The target was an AA1-like domain-containing protein from Trichoderma.

Target sequence: MRFQVVSFLAALPFSLANLADLSYSAPPERLAAAQKEAGCNLPAGFHLKDFAAKTNGTGPTPALTAYSFAYSDPDTGVAVKCSFNSSSVSTTPKGLTPRYACEDSDVKFILSGATQRTLTLIERICPGPNGVKGYEVAGAVDLALNCSTTLGSCKTSSTDVQGNFSALDPVTDPTRIKRWVS

Starting nanobody, numbered sequentially along the chain: QVQLQESGGGLVQAGGSLRLSCAASGNTSSIVAMGWYRQAPGKERELVASISSDDSTNYADSVKGRFTISRDNAKNTVYLQMNSLKPEDTAVYYCAAATDERFGDFYYFPFAYQYWGQGTQVTVSS

A model of the two together, with the target as the first chain:
């Protein structure tokens, strides 16, 4: 009697979430709770490619009238285009800091700061009920813009601006970690 | 690490008052802002009030003039005085603490807050 030996491909390496390499400010138990959820892997950061803006102002930090960039998160595989112009509609109440959606509404952004040069990226991650993502992660970068008053344009000095996620929020229940205790 | 404990919730008639308290413990020197959020069933969390380390305060339009946020630095405690309560104020009220200065101006957004309490129920009967 001969058994065929079925050769399996090597098992995927044991994936330890290396929390020491992540930049989240969230408590360790919140990070751990998110990582216990099926299909929920915390991303490290993101890329903003080809940031370009228009301006009709003068001076060292002119106001931006429009801008665009390509957003990618290599850990989640999200890749979308993001833009702001005069037709853009904020998702925040009137009088609060405006927030805009990218092509995928799971990715949003805020331009803020005294010179309007801090860009915060917000991504909804991890599966949830009814296809609604269960967590929101955020990270900010300071944009170094080179502006031409002749062209009415601004660009980043690098074509690939990288940022790290530092915020983690459970979308529907801020006490989500306590469900695991009971 | 920061722990937050809410107290002072309960049942009250419309037009009544409640005072919520949030005691912070642990590494309280890292706190740059504290806020009160509320969540009604089937709704997202919404800002009620926030207070920064410089005592700057912010209020949701729906509570301005009725609610007052304050703090007692000696006790590491933040209060929410709620007057002229309405049935639409019925929610679970959460205390939150921000410890990441990069998001200190984002007091409206829940992601700016790293630590949350368990919540306290406020029910306003008509």
């Amino acid at each position: 009697m001969r058994f065929q030996v079925v050769s399996f491909l090597a098992a995927l390496p044991f994936s330890l979430a290396n929390l020491a390499d992540l930049s989240y400010s969230a408590p360790p138990e919140r990070l751990a709770a998110a990582q216990k959820e099926a299909g929920c892997n915390l991303p490290a950061g993101f890329h903003l490619k080809d940031f370009a803006a228009k301006t009709n102002g003068t001076g060292p930090t002119p106001a931006l009238t429009a801008y665009s960039f390509a957003y990618s998160d290599p850990d989640t595989g999200v890749a979308v285009k993001c833009s702001f112009n005069s037709s853009s509609v904020s998702t925040t109440p009137k009088g609060l800091t405006p927030r805009y959606a990218c092509e995928d509404s799971d990715v949003k952004f805020i331009l803020s700061g005294a010179t309007q040069r801090t860009l915060t990226l917000i991504e909804r991650i991890c599966p949830g009920p009814n296809g609604v993502k269960g967590y929101e992660v955020a990270g900010a970068v300071d944009l170094a813009l080179n502006c031409s008053t002749t062209l009415g344009s601004c660009k980043t000095s690098s074509t690939d601006v990288q940022g790290n996620f530092s915020a983690l929020d459970p979308v529907t229940d801020p006490t989500r970690i306590k469900r695991w205790v009971s | 690490q920061v722990q937050l404990q809410e107290s002072g919730g309960g049942l009250v008639q419309a037009g009544g008052s409640l005072r919520l308290s949030c005691a912070a413990s642990g590494n309280t020197s890292s706190i740059v802002a504290m806020g009160w959020y509320r969540q009604a069933p089937g709704k997202e969390r919404e800002l009620v009030a926030s207070i920064s380390s410089d005592d700057s305060t912010n209020y949701a339009d729906s509570v301005k003039g009725r609610f007052t946020i304050s703090r007692d630095n000696a006790k590491n405690t933040v209060y929410l005085q709620m007057n002229s309560l309405k049935p639409e104020d019925t929610a679970v009220y959460y205390c939150a603490a921000a410890t990441d200065e990069r998001f200190g101006d984002f007091y409206y957004f829940p992601f700016a807050y790293q630590y949350w309490g368990q919540g306290t129920q406020v029910t306003v009967s008509s």

All structures and binding outcomes here come from scoring predicted interfaces, and none was measured.

The first round made F109Y and Q114P in the binder's CDR3, and was predicted to diminish binding sharply. F109 had rested against target T92, R99 and I110. Tyrosine kept R99 and I110 and hydrogen-bonded to the T97 backbone, but lost T92. Proline preserved the backbone hydrogen bond from position 114 to target R30. These modest shifts did not explain the drop, and the starting design remained the current lead.

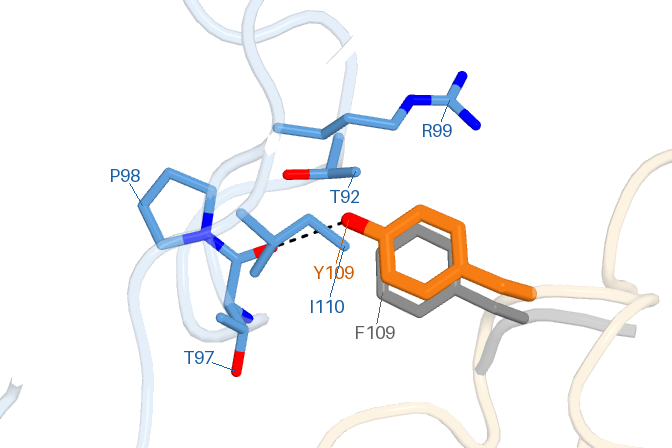
F109Y beside target T92, T97, R99 and I110, with the old side chain gray, the new one orange and target residues blue. These views use one predicted model apiece and draw its polar contacts as dashes; the description keeps to bonds found in a majority of the models.

Round 2 combined F111A, Y113K and Y115L, giving a design far inferior by the score. The model could not place it reliably. In the current lead, F111 lay on target strand residues T120, I122, A138 and A167, Y115 met P27, and Y113 only grazed R30. Alanine would leave that largely nonpolar strand patch uncovered, though any of the changes could have contributed.

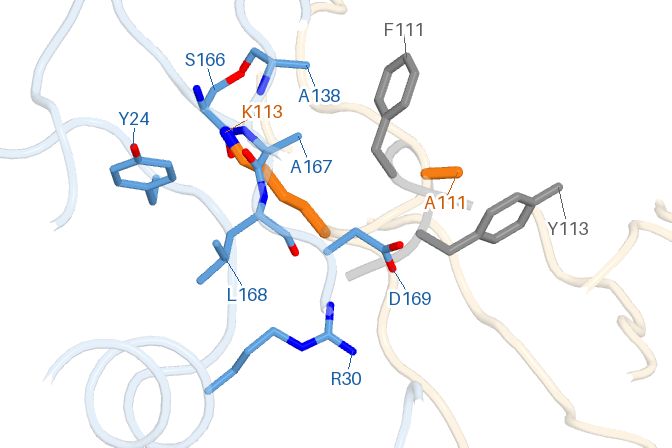
F111A and Y113K laid onto the earlier pose, near target R30, A138 and A167.

With Y108A, P110Y and Y115H, round 3 was much less likely to bind, by the model. No dependable pose emerged. Y108 had covered the target loop at T92, P93 and L96, a span alanine could hardly match. Losing the rigid P110, which just reached target D169, may have loosened CDR3, and histidine offered target P27 a smaller, more polar ring.

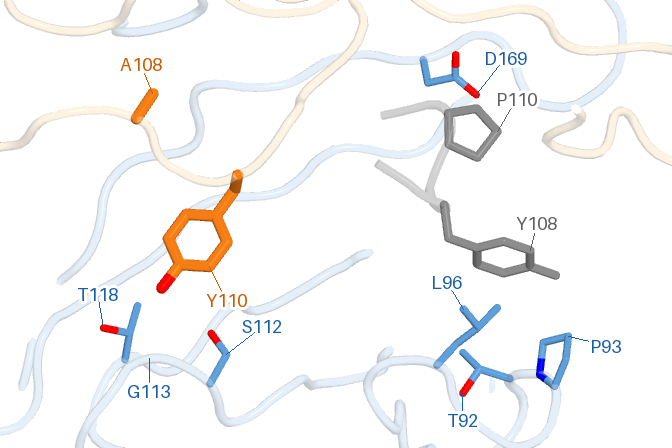
Y108A and P110Y laid onto the earlier pose, near target T92, P93, L96 and D169.

Round 4 tried D100Q, F111W and Y113A, and predicted binding fell steeply. The binder's position became uncertain. D100 had hydrogen-bonded to target S25, while Y113 made little contact. Tryptophan may have been too bulky for the site F111 occupied by target I122 and A138, but its effect was not isolated.

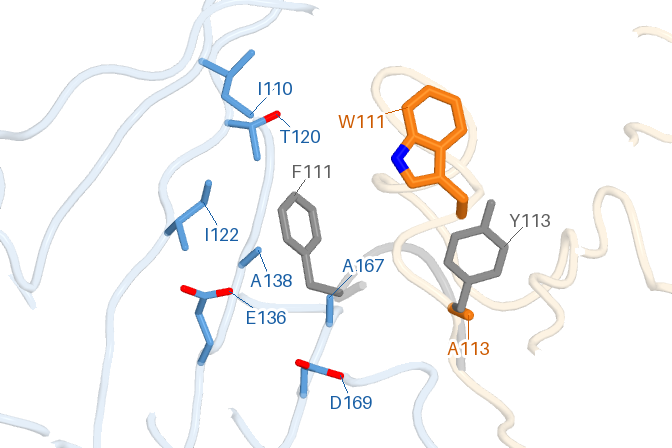
F111W and Y113A laid onto the earlier pose, near target T120, I122 and A138.

A98I, F109Y and Q114P went in together in round 5 and were predicted to boost binding. Y109 now hydrogen-bonded to target T92 and the T97 backbone while lying against R99 and I110, suiting a site that is both polar and nonpolar. P114 lost the bond to target R30, and F111 lost A167. Only A98I separated this design from round 1, so it made the difference in this background. Neither alanine nor isoleucine there touched the target steadily, suggesting that the larger side chain supported CDR3 from within. This design became the current lead.

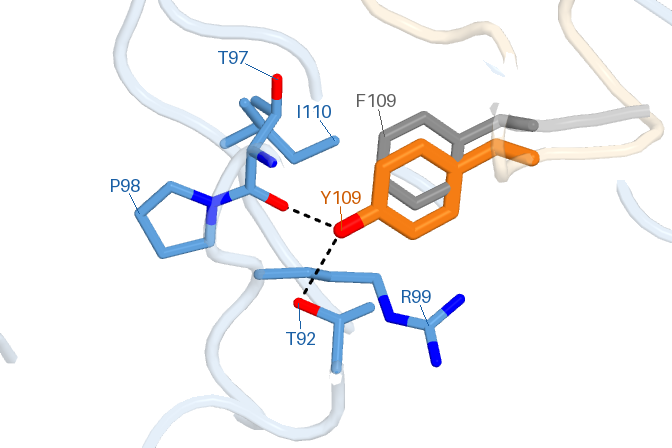
F109Y among target T92, T97, R99 and I110.

Round 6 brought Y108T, Y109P and F111L, and was markedly inferior by the score. Its pose was unresolved. The changes removed the rings that met target L96, R99 and I122, respectively, and proline could not supply Y109's hydroxyl bonds. The combined loss probably left too little to anchor CDR3.

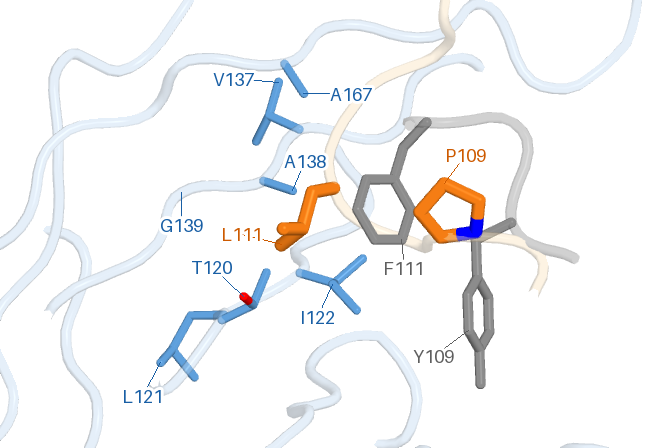
F111L and Y109P laid onto the earlier pose, near target T120, I122 and A138.

R102N and F106S, in round 7, left the binder far less likely to bind, by the model. It found no convincing placement. R102 had formed a salt bridge with target D142, which neutral asparagine could not reproduce. F106 had covered target T97, I110, S112 and T120, where serine would bury much less surface. Either loss might have mattered.

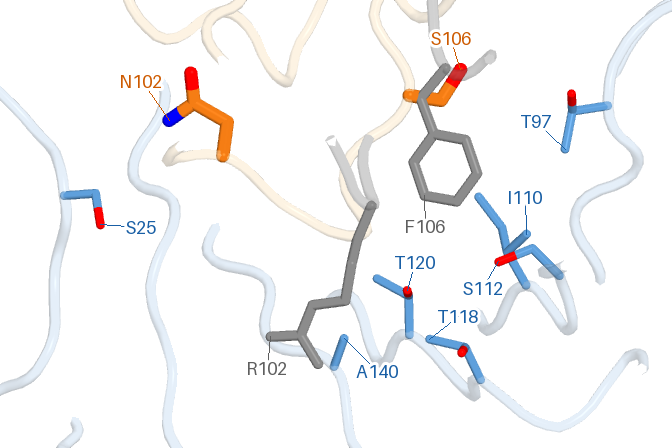
F106S and R102N laid onto the earlier pose, near target T97, I110, T120 and A140.

Round 8 introduced Y109R, P110K and F111L, and was predicted to diminish binding greatly. There was no trustworthy complex to inspect. Arginine replaced a ring beside target R99, possibly causing charge repulsion, and leucine offered the strands less surface than F111. Lysine might have paired with target D169, but any benefit was not apparent.

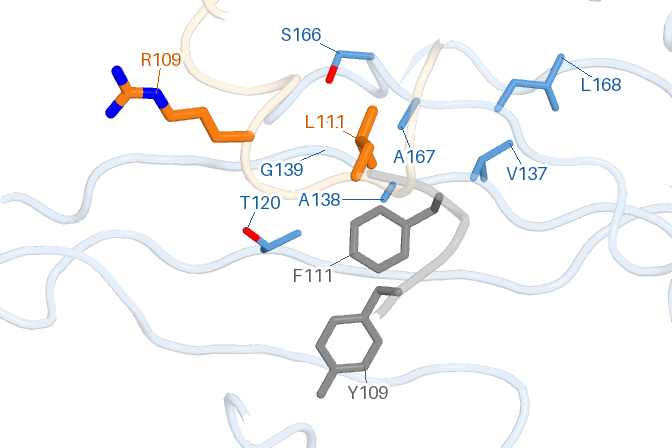
Y109R and F111L laid onto the earlier pose, near target T120, A138 and A167.

The F103L and Y109A pair of round 9 proved far inferior by the score. The binder docked differently, with position 103 moving from target T120 to I110. A109 merely brushed target A167, having lost the tyrosine's hydrogen bonds and packing. Their removal may have let the binder shift.

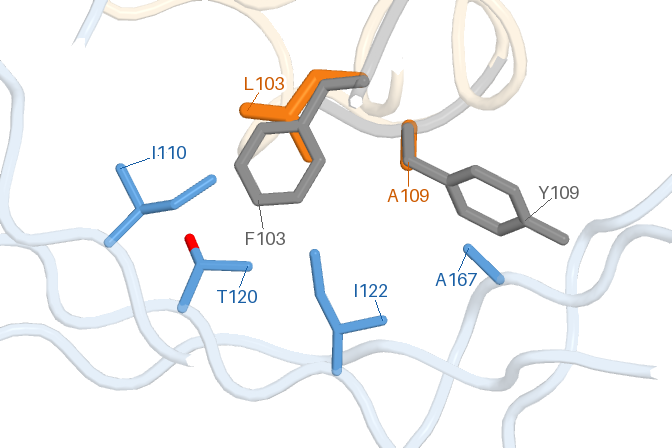
Y109A and F103L near target I110, T120 and A167, with the old binder laid onto the new pose.

Round 10 changed only Y108F, making the design more likely to bind, by the model. The ring still covered target T92, P93 and L96. The hydroxyl had shown no hydrogen bond, so this mostly nonpolar spot plausibly preferred a plain ring. Elsewhere, R102 gained target A140 and F111 regained A167. In the framework, R45 traded target P174 for I177, and Q39 and R45 lost bonds to the T172 and V171 backbones. Y108F joined the current lead.

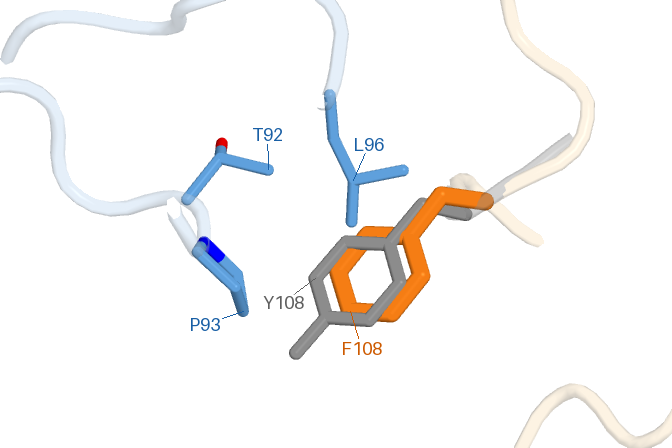
Y108F against target T92, P93 and L96.

F106L and Y107F followed in round 11, and the result was superior by the score. L106 kept target T97, I110 and T120 but gave up S112, while F107 stayed on L96. Nearby, Y109 added a bond to the target R99 backbone, F103 reached A167, and F111 exchanged A167 for I110. Framework W116 lost a backbone bond to target R30. The hydrophobic cluster may have settled more snugly, though neither change could be credited alone. Both were carried into the current lead.

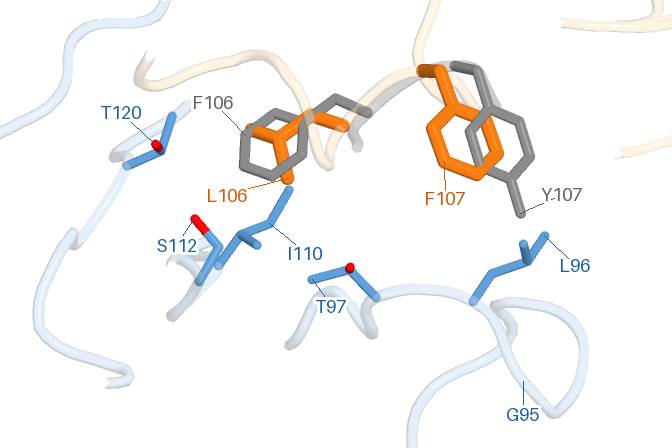
F106L and Y107F near target L96, T97, I110 and T120.

Round 12 paired N58R in CDR2 with L106I and was predicted to diminish binding severely. The model no longer settled on a pose. N58 had only skimmed target L96, and arginine added bulk and charge there. Isoleucine branches closer to the backbone than leucine and may have fitted poorly against target T97, I110 and T120. The cause could have been either.

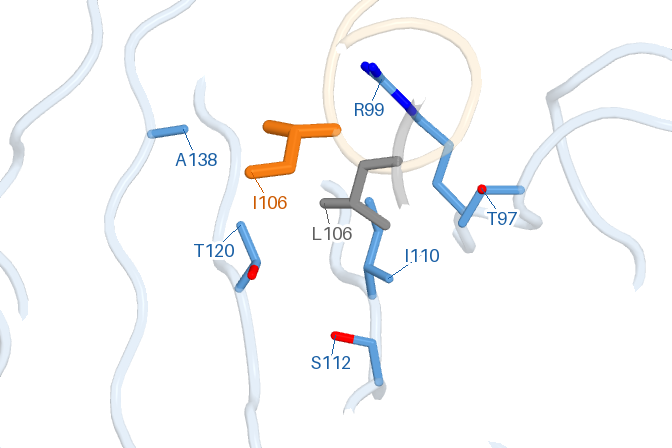
L106I near target T97, I110 and T120.

For R102S, F108M and P110R in round 13, the model judged binding much less likely. The docking was unreliable. R102 had lain along target T118 and A140 and bonded to the A140 backbone, probably beyond serine's reach. Methionine replaced the flat ring on target P93 and L96 with a flexible chain, and the proline at 110 was again removed.

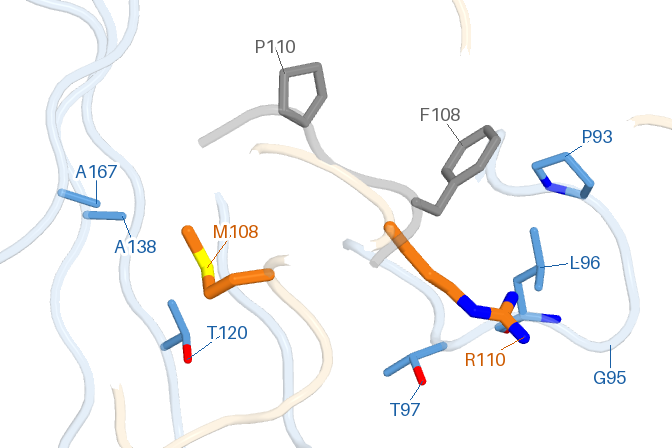
F108M and P110R laid onto the earlier pose, near target P93, L96 and A167.

Round 14 tested P110M alone, which was far inferior by the score. No credible pose remained, although P110 had hardly contacted the target, only grazing D169. Proline restricts the backbone, so it probably held the neighbouring binder rings in position. That reading also fitted the earlier designs with tyrosine, lysine or arginine here.

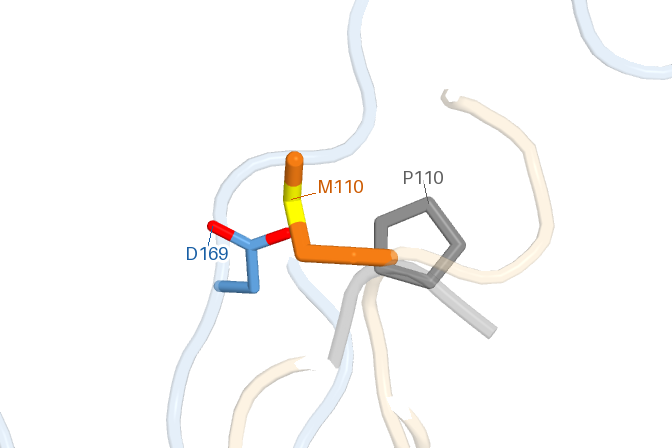
P110M beside target D169.

Y109A by itself, in round 15, was predicted to diminish binding heavily. Alanine made no lasting contact, forfeiting the bonds to target T92 and the T97 and R99 backbones, along with packing against R99 and I110. Neighbours suffered too: D105 lost its bond to target T97, F108 slid from P93 toward T97, and F111 lost I110. The tyrosine appeared to organize the surrounding interface.

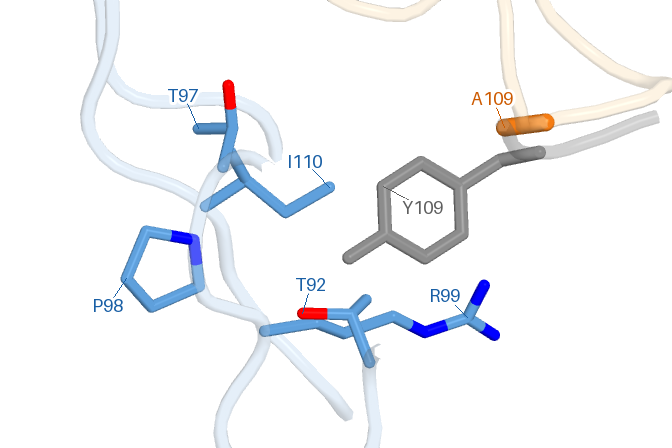
Y109A among target T92, T97, R99 and I110.

Round 16 made F107D and P114Y, leaving the design far less likely to bind, by the model. Its placement was in doubt. Aspartate put a charge where F107 had met hydrophobic target L96, probably a poor match. Tyrosine added bulk where the compact P114 sat against target S25, and may have contributed.

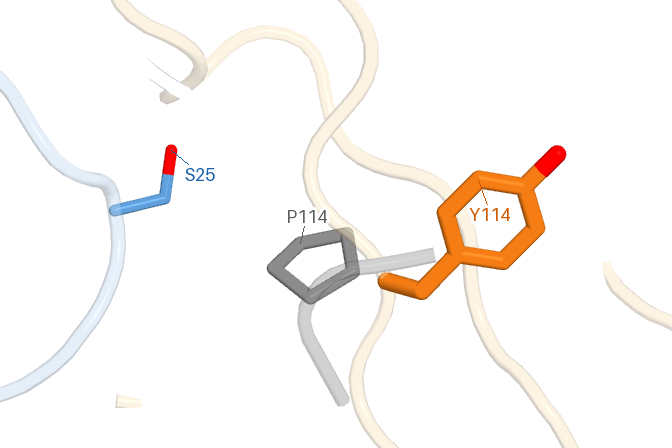
P114Y laid onto the earlier pose, beside target S25.

D105T, F111H and P114L made up round 17, which was greatly inferior by the score. The model gave no firm pose. D105 had bonded to target T97 through its own backbone and also to the G113 backbone, an arrangement threonine may have disturbed. Histidine brought polarity to the patch at target I110, I122 and A138, and leucine removed a proline's constraint. Their effects could not be separated.

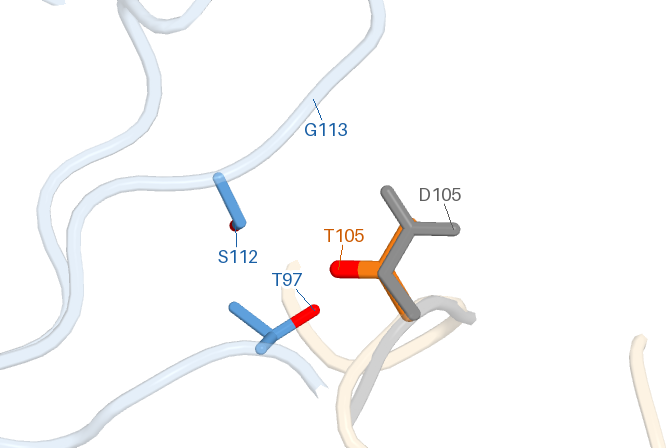
D105T laid onto the earlier pose, near target T97, S112 and G113.

The best design was the one from round 11, carrying A98I, F106L, Y107F, Y108F, F109Y and Q114P. It was far superior to the start by the score, with a confidently predicted interface.

Final sequence: QVQLQESGGGLVQAGGSLRLSCAASGNTSSIVAMGWYRQAPGKERELVASISSDDSTNYADSVKGRFTISRDNAKNTVYLQMNSLKPEDTAVYYCAAITDERFGDLFFYPFAYPYWGQGTQVTVSS

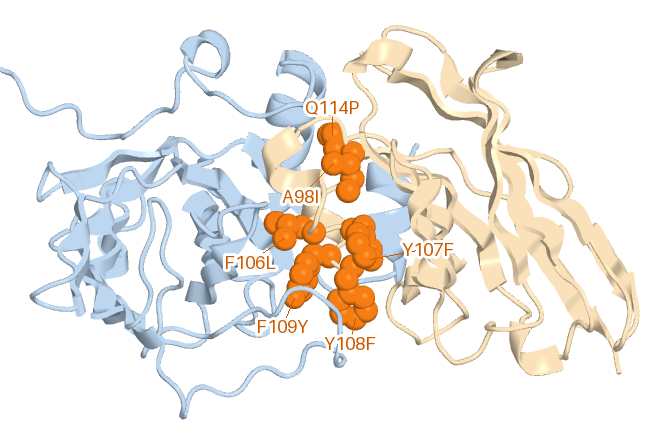
The final complex, with the target pale blue, the binder pale orange and side chains that differ from the start as orange spheres.

The predictions favored a largely hydrophobic CDR3 spanning the target's T92 to R99 loop and its strands around I110, T120, I122 and A138. On the binder, that meant leucine at 106, phenylalanine at 107, 108 and 111, and tyrosine at 109, where the hydroxyl had partners. P110 and I98 seemed to provide structural support, and F109Y with Q114P was favored only alongside I98. R102 and D105 supplied hydrogen bonds, and framework R45 paired with target D169, although R45 was never varied. The clearest things to avoid were stripping Y109 to alanine and replacing P110. Combined changes also argued, less directly, against small or charged residues in the hydrophobic cluster and against any of the tested substitutes for F111.